The binder covers a patch of an anti-sigma factor antagonist from Actinomycetota where two helical stretches lie beside two loop segments. The helices present leucine, valine and small polar side chains alongside charged ones, while the loops add a tyrosine, serines and further charges.

The target sequence: MSFTTKVHTDDGVVTIRLTGELDSRSAPSLNEIIVEATESTVRRLVLLAEDLTYMSSAGLRCLVFAHQKLGRGVDIVLVGATPEVAETIRLTGFDRSLVMQGATER

The starting design, a minibinder of 88 residues: PDLTDEEIAEVYRRLFERLGKGDLFRRIVRERGHSSRKQLLQVLGVVLLAILLRRRAAGDDSEEYREARRELRRLEEIEAENAARANQ

Structure prediction before any mutation:
């Protein structure tokens, strides 16, 4: 399954649209995108996950890296995650390190 | 390099056992008995990652920790390779 991103930056808010499957094949490219997009001052990283159909542990590790890199002063917002993706984040307790919006709750 | 979902689950089982988490592994499998194989493997991988992250934060640099980290990365690669074949 292919993985694509679209990046937009406006006034310290970096928005990345995630499409497809985030796994060990795609996570390195997302890591690079995040590093490049956040070299400047960043107030918020927004991950649009409406079309993110799958996230493995490799993908979740990528988000953990982003949190560690950006530090306490930067909000990470995950928007529109599927119930499956949201559950995996909650199982690790990593949901305490980001804001989830629009995720299906059950 | 090509493992079935059942073989991958067995590798997870051994890793959980080596980390002293055998009971947790059994609970996950039991609670997820109606989930698809892909969903089960996803949960196992994510929970194992959570265990390793907590151990790393606690300063764990044991042989068990390093082995489990290496093996999780191997399983991630195998699962991604399997997904790539589904797309050919």
């Amino acid at each position: 399954m292919s993985f694509t991103t679209k990046v937009h930056t406006d006034d310290g808010v970096v928005t990345i649209r995630l499409t497809g499957e985030l796994d060990s094949r795609s996570a390195p490219s997302l890591n690079e995108i995040i590093v490049e997009a956040t070299e400047s001052t960043v107030r918020r990283l927004v991950l649009l996950a409406e079309d993110l159909t799958y996230m493995s542990s490799a993908g979740l590790r990528c988000l953990v890296f982003a949190h560690q890199k950006l530090g306490r002063g930067v909000d990470i917002v995950l928007v529109g995650a599927t119930p499956e993706v949201a559950e995996t984040i909650r199982l690790t307790g990593f949901d305490r390190s980001l804001v989830m919006q629009g995720a299906t709750e059950r | 390099p090509d493992l079935t979902d059942e073989e991958i689950a067995e590798v997870y089982r051994r890793l959980f056992e080596r980390l002293g988490k055998g009971d947790l592994f059994r609970r996950i499998v039991r609670e997820r008995g109606h989930s698809s194989r892909k969903q089960l493997l996803q949960v196992l991988g994510v929970v194992l990652l959570a265990i390793l992250l907590r151990r790393r934060a606690a300063g764990d640099d044991s042989e068990e920790y390093r082995e489990a980290r290496r093996e999780l990365r191997r399983l991630e690669e195998i699962e991604a390779e399997n997904a790539a074949r589904a797309n050919q």

The binder's third helix runs across target residues Y54 to V64 and also meets T88 and T92. Its fourth helix covers the target loop from D23 to R25 and reaches S57, A58 and R61, and its second helix touches target E87. Every statement about binding here comes from a computed assessment of a predicted interface, so neither structures nor outcomes are measured. Each trial makes one mutation in the current lead, the best-ranked design so far, and is judged against it.

Trial 1 is L49V. If this mutation were made, binding would probably be severely compromised. In the starting design, L49 of the binder's third helix rests against target S57, L60 and R61; with valine, the model cannot place the binder reliably. Valine is shorter and branches nearer the backbone, so it may fail to fill the space that leucine occupies. L49 stays.

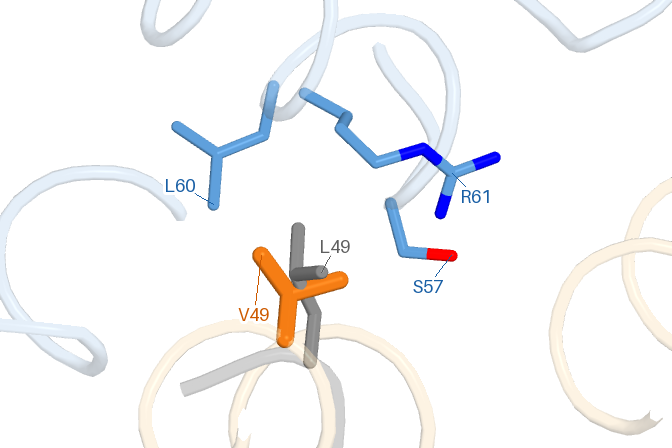
L49V beside target S57, L60 and R61, with the old side chain in gray, the new one in orange and target residues in blue. Each close-up shows one of several predicted models, with close polar atoms joined by dashes; the description keeps to bonds found in a majority of the models.

For E79L, in trial 2, the model expects binding to fall sharply. Binder E79, on the fourth helix, has no lasting contact with the target, yet the leucine variant has no dependable bound arrangement. The contacts do not explain this, and the starting design remains the current lead.

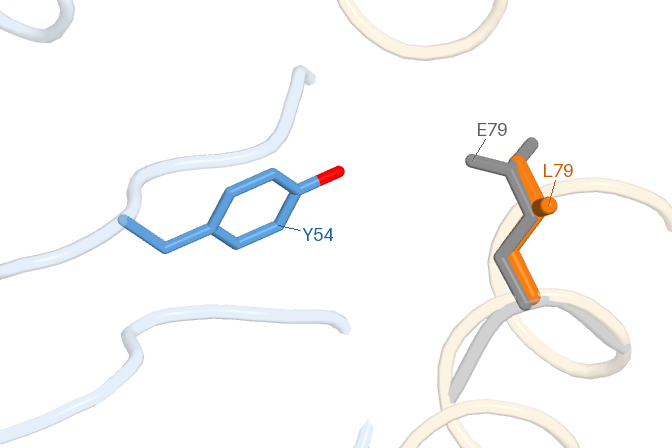
E79L, shown with target Y54.

As for Q39R, in trial 3, the binder ends up binding better in the prediction. Q39, on its third helix, makes no consistent contact, whereas arginine lies against target E84, forms a salt bridge with E87 and hydrogen-bonds to T88. A long, positive side chain appears well suited to this acidic stretch of helix. The variant becomes the current lead.

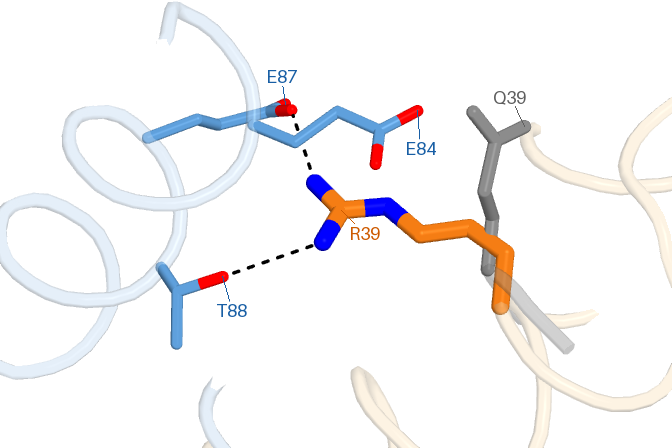
Q39R with target E84, E87 and T88.

Trial 4 is E76L, which would be expected to weaken binding greatly. E76, on the binder's fourth helix, sits against target S57 and A58, hydrogen-bonds to S57 and the backbone of A58, and forms a salt bridge with R61. Its own backbone bonds to target S24. Leucine has no polar side-chain atoms to offer, which may be why no convincing complex emerges. E76 is kept.

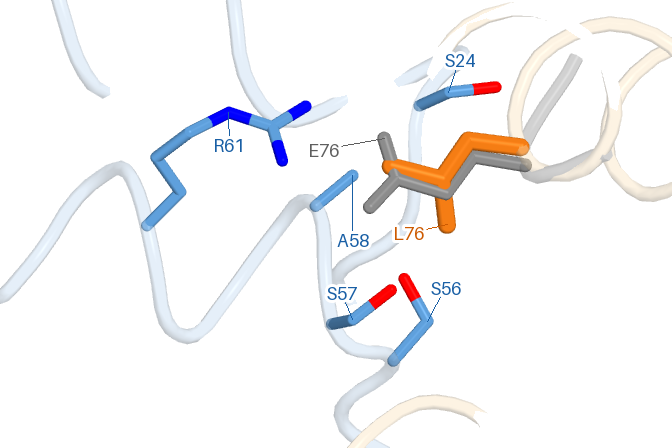
E76L laid onto the earlier design's pose, with target S24, S56, S57, A58 and R61.

For Q42M, in trial 5, the model expects a steep drop in binding. Q42, on the binder's third helix, leans on target Y54 and hydrogen-bonds to the backbone of M55. The variant docks differently, with methionine against target R44, V77 and V99. Methionine is similar in size but lacks the amide, suggesting that this hydrogen bond helps to locate the binder. The mutation is dropped.

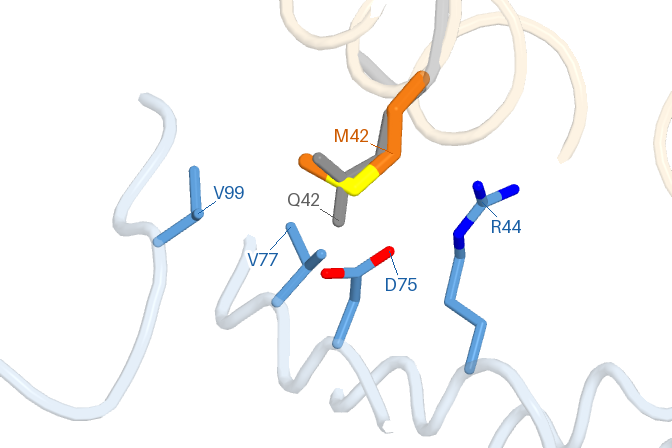
Q42M, with the old binder laid onto the new pose and target R44, D75, V77 and V99 drawn.

As for K38R, in trial 6, the binder comes out with stronger predicted binding. In the current lead, K38 on the third helix forms a salt bridge with target E21 and lies against Y54, and arginine does the same. Its flat guanidinium group may fit the carboxylate and the aromatic ring better, though the unchanged contacts cannot confirm that. K38R joins Q39R in the current lead.

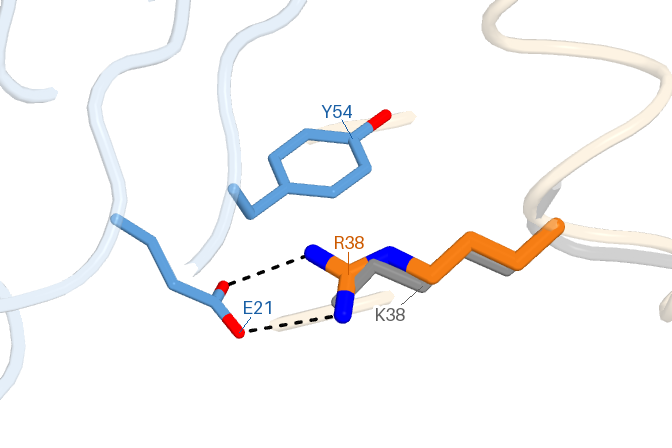
K38R with target E21 and Y54.

Trial 7 is A80E. With this change, predicted binding would suffer badly. A80, on the binder's fourth helix, nestles against target D23 and R25. Glutamate adds hydrogen bonds to target S24 and the backbone of R25, plus a salt bridge with R25, but brings its negative charge close to D23. Binder E76 also loses its backbone bond to S24, and binder A84 leaves R25. Repulsion and crowding plausibly outweigh the new bonds, and alanine stays.

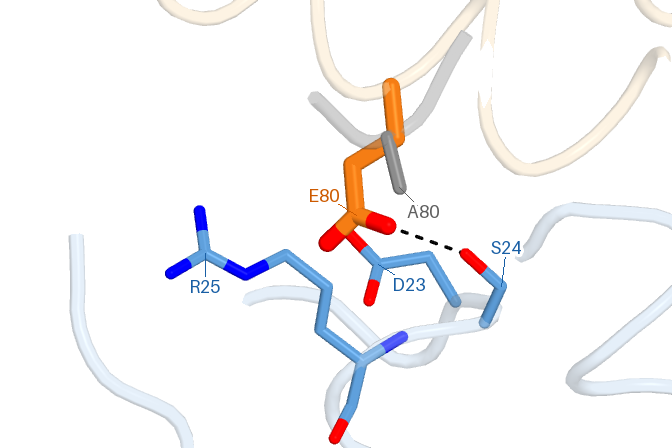
A80E with target D23, S24 and R25.

For E77S, in trial 8, the model expects binding to hold. This position on the binder's fourth helix only grazes target S24 with either side chain, so its charge seems to matter little. Elsewhere, binder R54 gains a hydrogen bond to the backbone of target T92, without evident benefit. The current lead is unchanged.

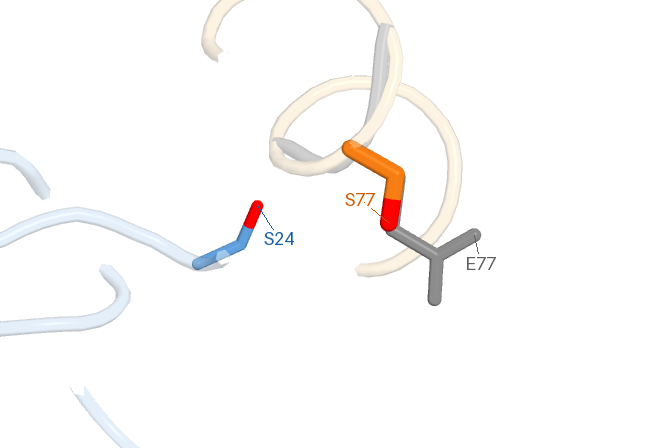
E77S beside target S24.

As for S62A, in trial 9, the binder is predicted to end up binding far worse. Position 62 lies in a binder loop, and neither residue there steadily touches the target. Binder E76 loses its backbone hydrogen bond to target S24. Serine might support the loop and so position the fourth helix, but the contacts alone do not account for so large an effect. S62 is retained.

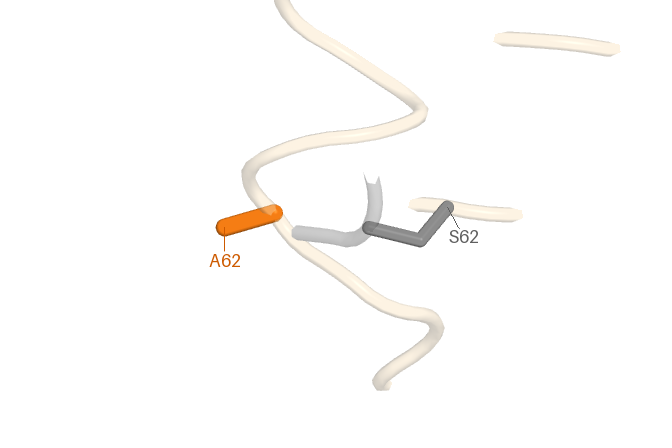
S62A, with the old binder laid onto the new pose and no target residue near enough to draw.

Trial 10 is R32P, which would be expected to leave binding essentially untouched. Proline removes the salt bridge between R32, on the binder's second helix, and target E87, and makes no stable contact of its own. Binder Q42 meanwhile gains a hydrogen bond to target T88. Either the salt bridge contributes little or the new bond offsets its loss. The mutation is not adopted.

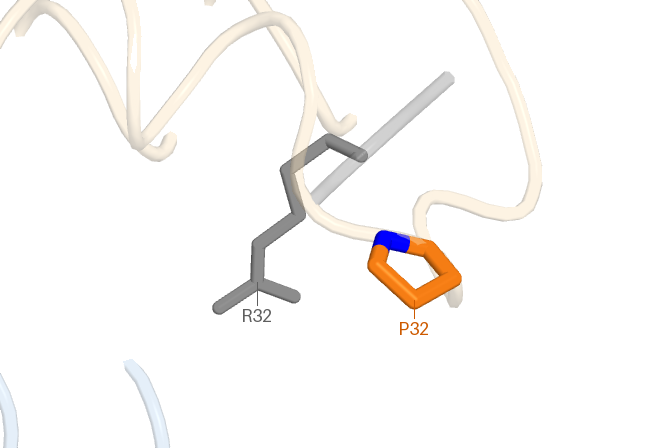
R32P, with the old binder laid onto the new pose and no target residue close enough to show.

For R32Y, in trial 11, the model expects binding to rise. Tyrosine replaces the salt bridge to target E87 with a hydrogen bond. Binder V46 gains contact with target L60, while binder R39 loses a salt bridge it had to target E84. Taken with the proline result, this suggests that position 32 needs no positive charge, and that tyrosine may help the binder settle more closely. R32Y is carried forward in the current lead.

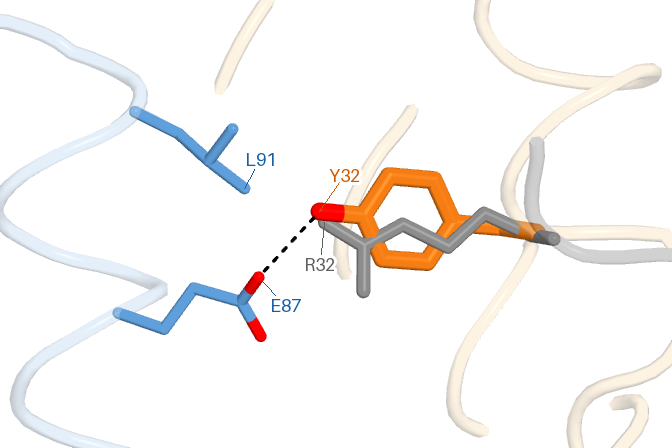
R32Y with target E87 and L91.

As for E76L, repeated on this new background in trial 12, the binder ends up with weaker predicted binding. This time the complex can be inspected: leucine keeps the backbone bond to target S24 and still touches S57 and A58, but the hydrogen bonds to those two residues and the salt bridge with R61 are gone. A new backbone bond from binder G45 to target S57 apparently cannot compensate. E76 stays again.

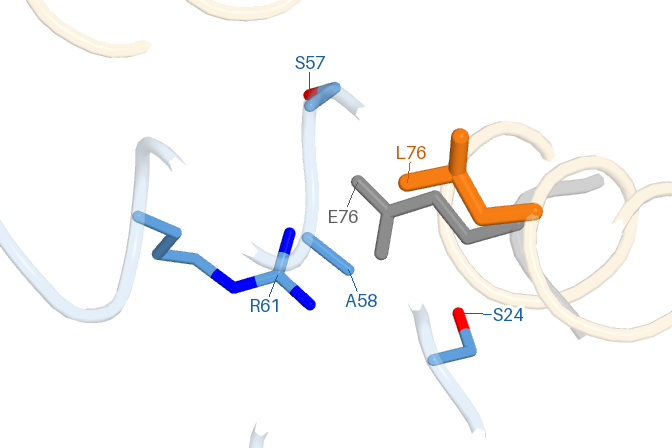
E76L with target S24, S57, A58 and R61.

Trial 13 is R54N. If it were made, modelled binding would stay much the same. In the current lead, R54 on the third helix hydrogen-bonds to the backbone of target T92, while the shorter asparagine holds no regular contact. That bond therefore looks dispensable, but with nothing gained the current lead keeps arginine.

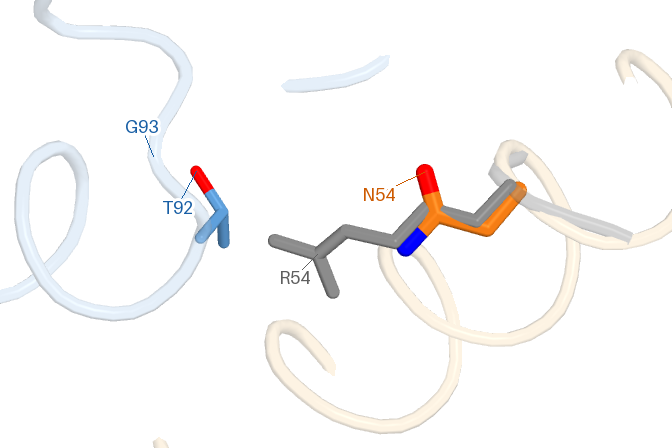
R54N with target T92 and G93.

For V46E, in trial 14, the model expects binding to fall. V46, on the binder's third helix, fits among target S57, L60, T88 and T92. Glutamate touches S56 in place of T92 and puts a charge beside hydrophobic L60 with no salt bridge, which is probably costly. Binder Q42 gains contact with target T88, but binder R39 loses its hydrogen bond there, and binder V43 parts from target L91. Valine is kept.

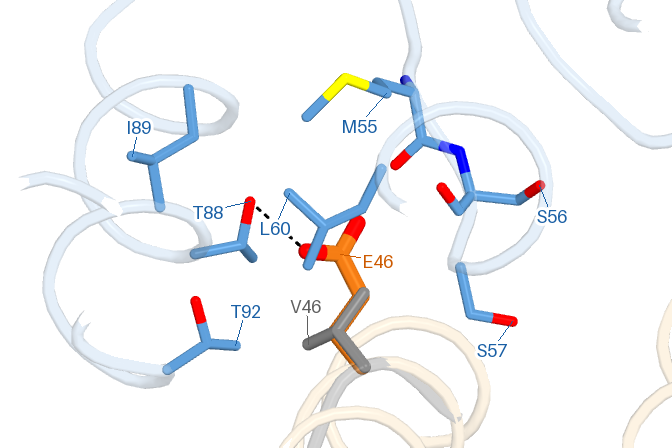
V46E amid target M55, S56, S57, L60, T88, I89 and T92.

As for Q42V, in trial 15, the binder fares far worse in predicted binding. Where glutamine meets target Y54 and bonds to the backbone of M55, valine leaves the model without a trustworthy placement. Like methionine, it cannot stand in for the amide, which strengthens the inference that this polar link matters. Q42 remains.

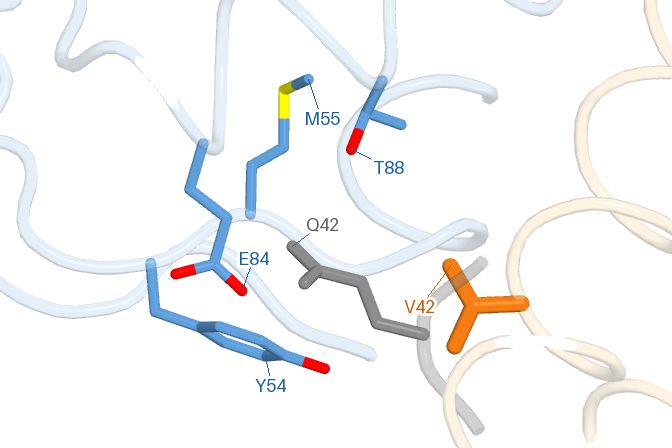
Q42V with target Y54, M55, E84 and T88.

Trial 16 is L53M, which would probably make no real difference to computed binding. Leucine and methionine both reach target V64 from the binder's third helix, so either hydrophobic side chain seems able to cover it. The current lead keeps leucine.

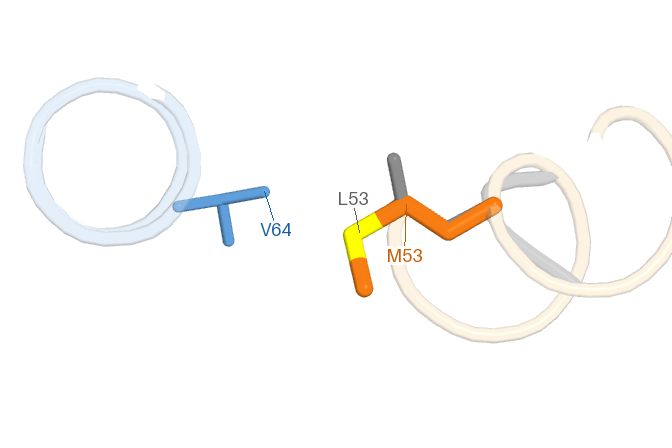
L53M beside target V64.

For E76Y, in trial 17, the model expects a large loss of binding. Tyrosine preserves the bonds to target S24 and S57 and lies against S57, A58 and R61, but lacks the salt bridge with R61 and the bond to the backbone of A58. Binder Q42 and G45 gain hydrogen bonds to target T88 and S57 respectively, binder L49 loses S57, and binder A80 shifts from target D23 to S24. Both replacements for E76 point to its carboxylate as the important feature, and glutamate stays.

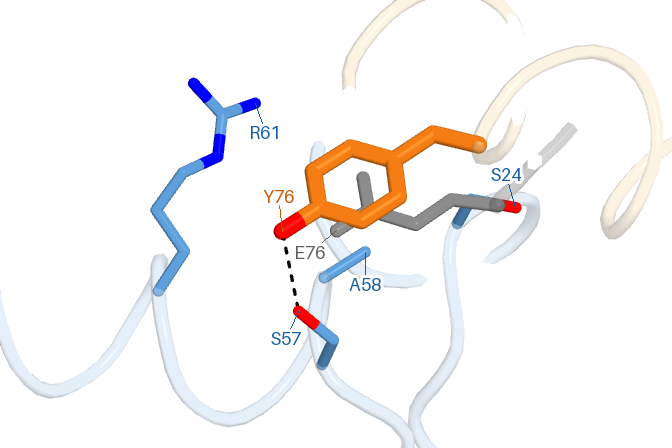
E76Y with target S24, S57, A58 and R61.

As for V43M, in trial 18, the binder is predicted to bind about as well as before. V43, on its third helix, touches target L91, and methionine extends to T88 too. Binder V47 also meets L91, and binder R39 gains a hydrogen bond to the backbone of target E84. The added contacts bring no clear advantage, so the mutation is left out.

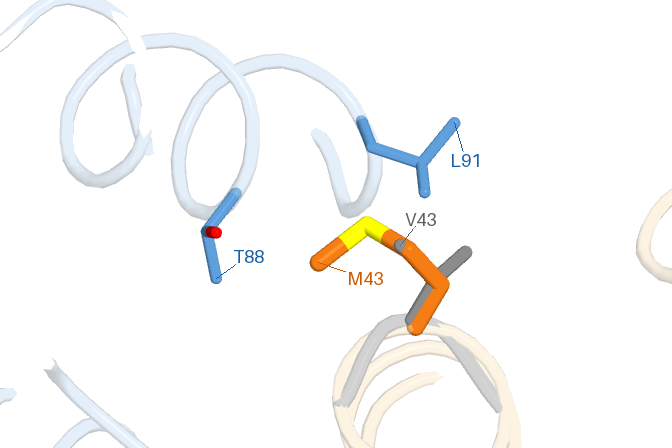
V43M with target T88 and L91.

Trial 19 is A84V. Were it made, binding would be expected to stay level. Both residues rest on target R25 from the binder's fourth helix, and the extra bulk of valine finds no new partner. Alanine is retained.

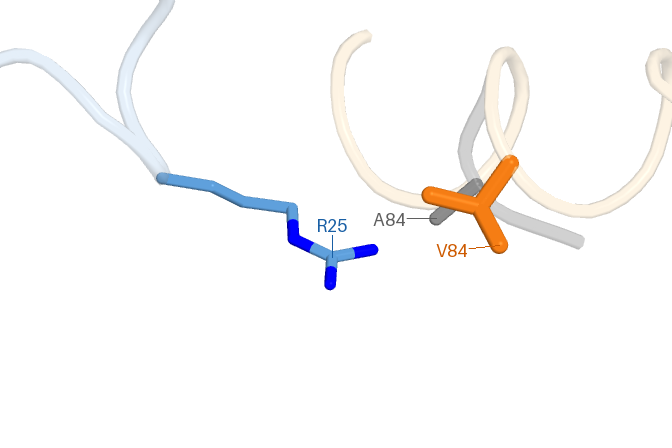
A84V beside target R25.

The best design overall is the one from trial 11, which carries R32Y, K38R and Q39R and is predicted to bind far better than the start, with a confidently modelled interface.

Its sequence: PDLTDEEIAEVYRRLFERLGKGDLFRRIVREYGHSSRRRLLQVLGVVLLAILLRRRAAGDDSEEYREARRELRRLEEIEAENAARANQ

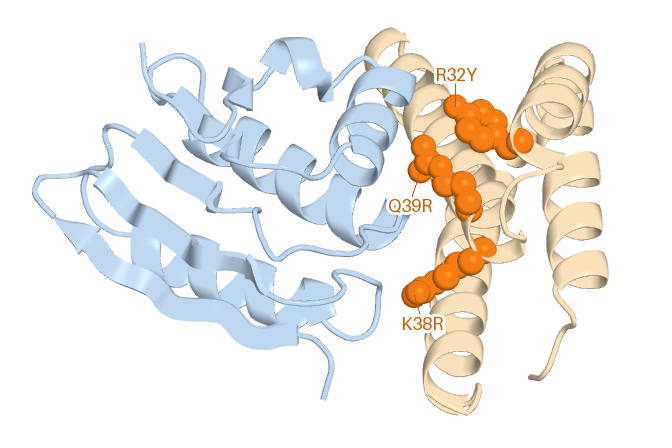
The whole final complex, with the target in pale blue, the binder in pale orange and side chains that differ from the start as orange spheres.

Against this target, the predictions favor a hydrophobic centre held in place by specific polar contacts. Binder V46, L49, A50 and L53 cover the target surface around L60, V64 and T92, with full-length leucine preferred at 49 and either leucine or methionine accepted at 53. The apparent polar anchors are glutamine at 42, bonded to the backbone of target M55, and glutamate at 76, engaging target S57, A58 and R61. Near the target's acidic residues, the predictions favor arginine at 38 for E21 and the nearby Y54, arginine at 39 for E84 and E87, and tyrosine at 32 for E87.

They disfavor shortening binder L49 to valine, exchanging Q42 or E76 for hydrophobic or aromatic side chains of the kinds tried, and placing a negative charge at 46 or at 80, where a small alanine suits the loop around target D23. Binder S62 and E79 are also best kept, although neither has a steady target contact. The substitutions tried at binder positions 43, 54, 77 and 84 are tolerated, but bring no predicted gain.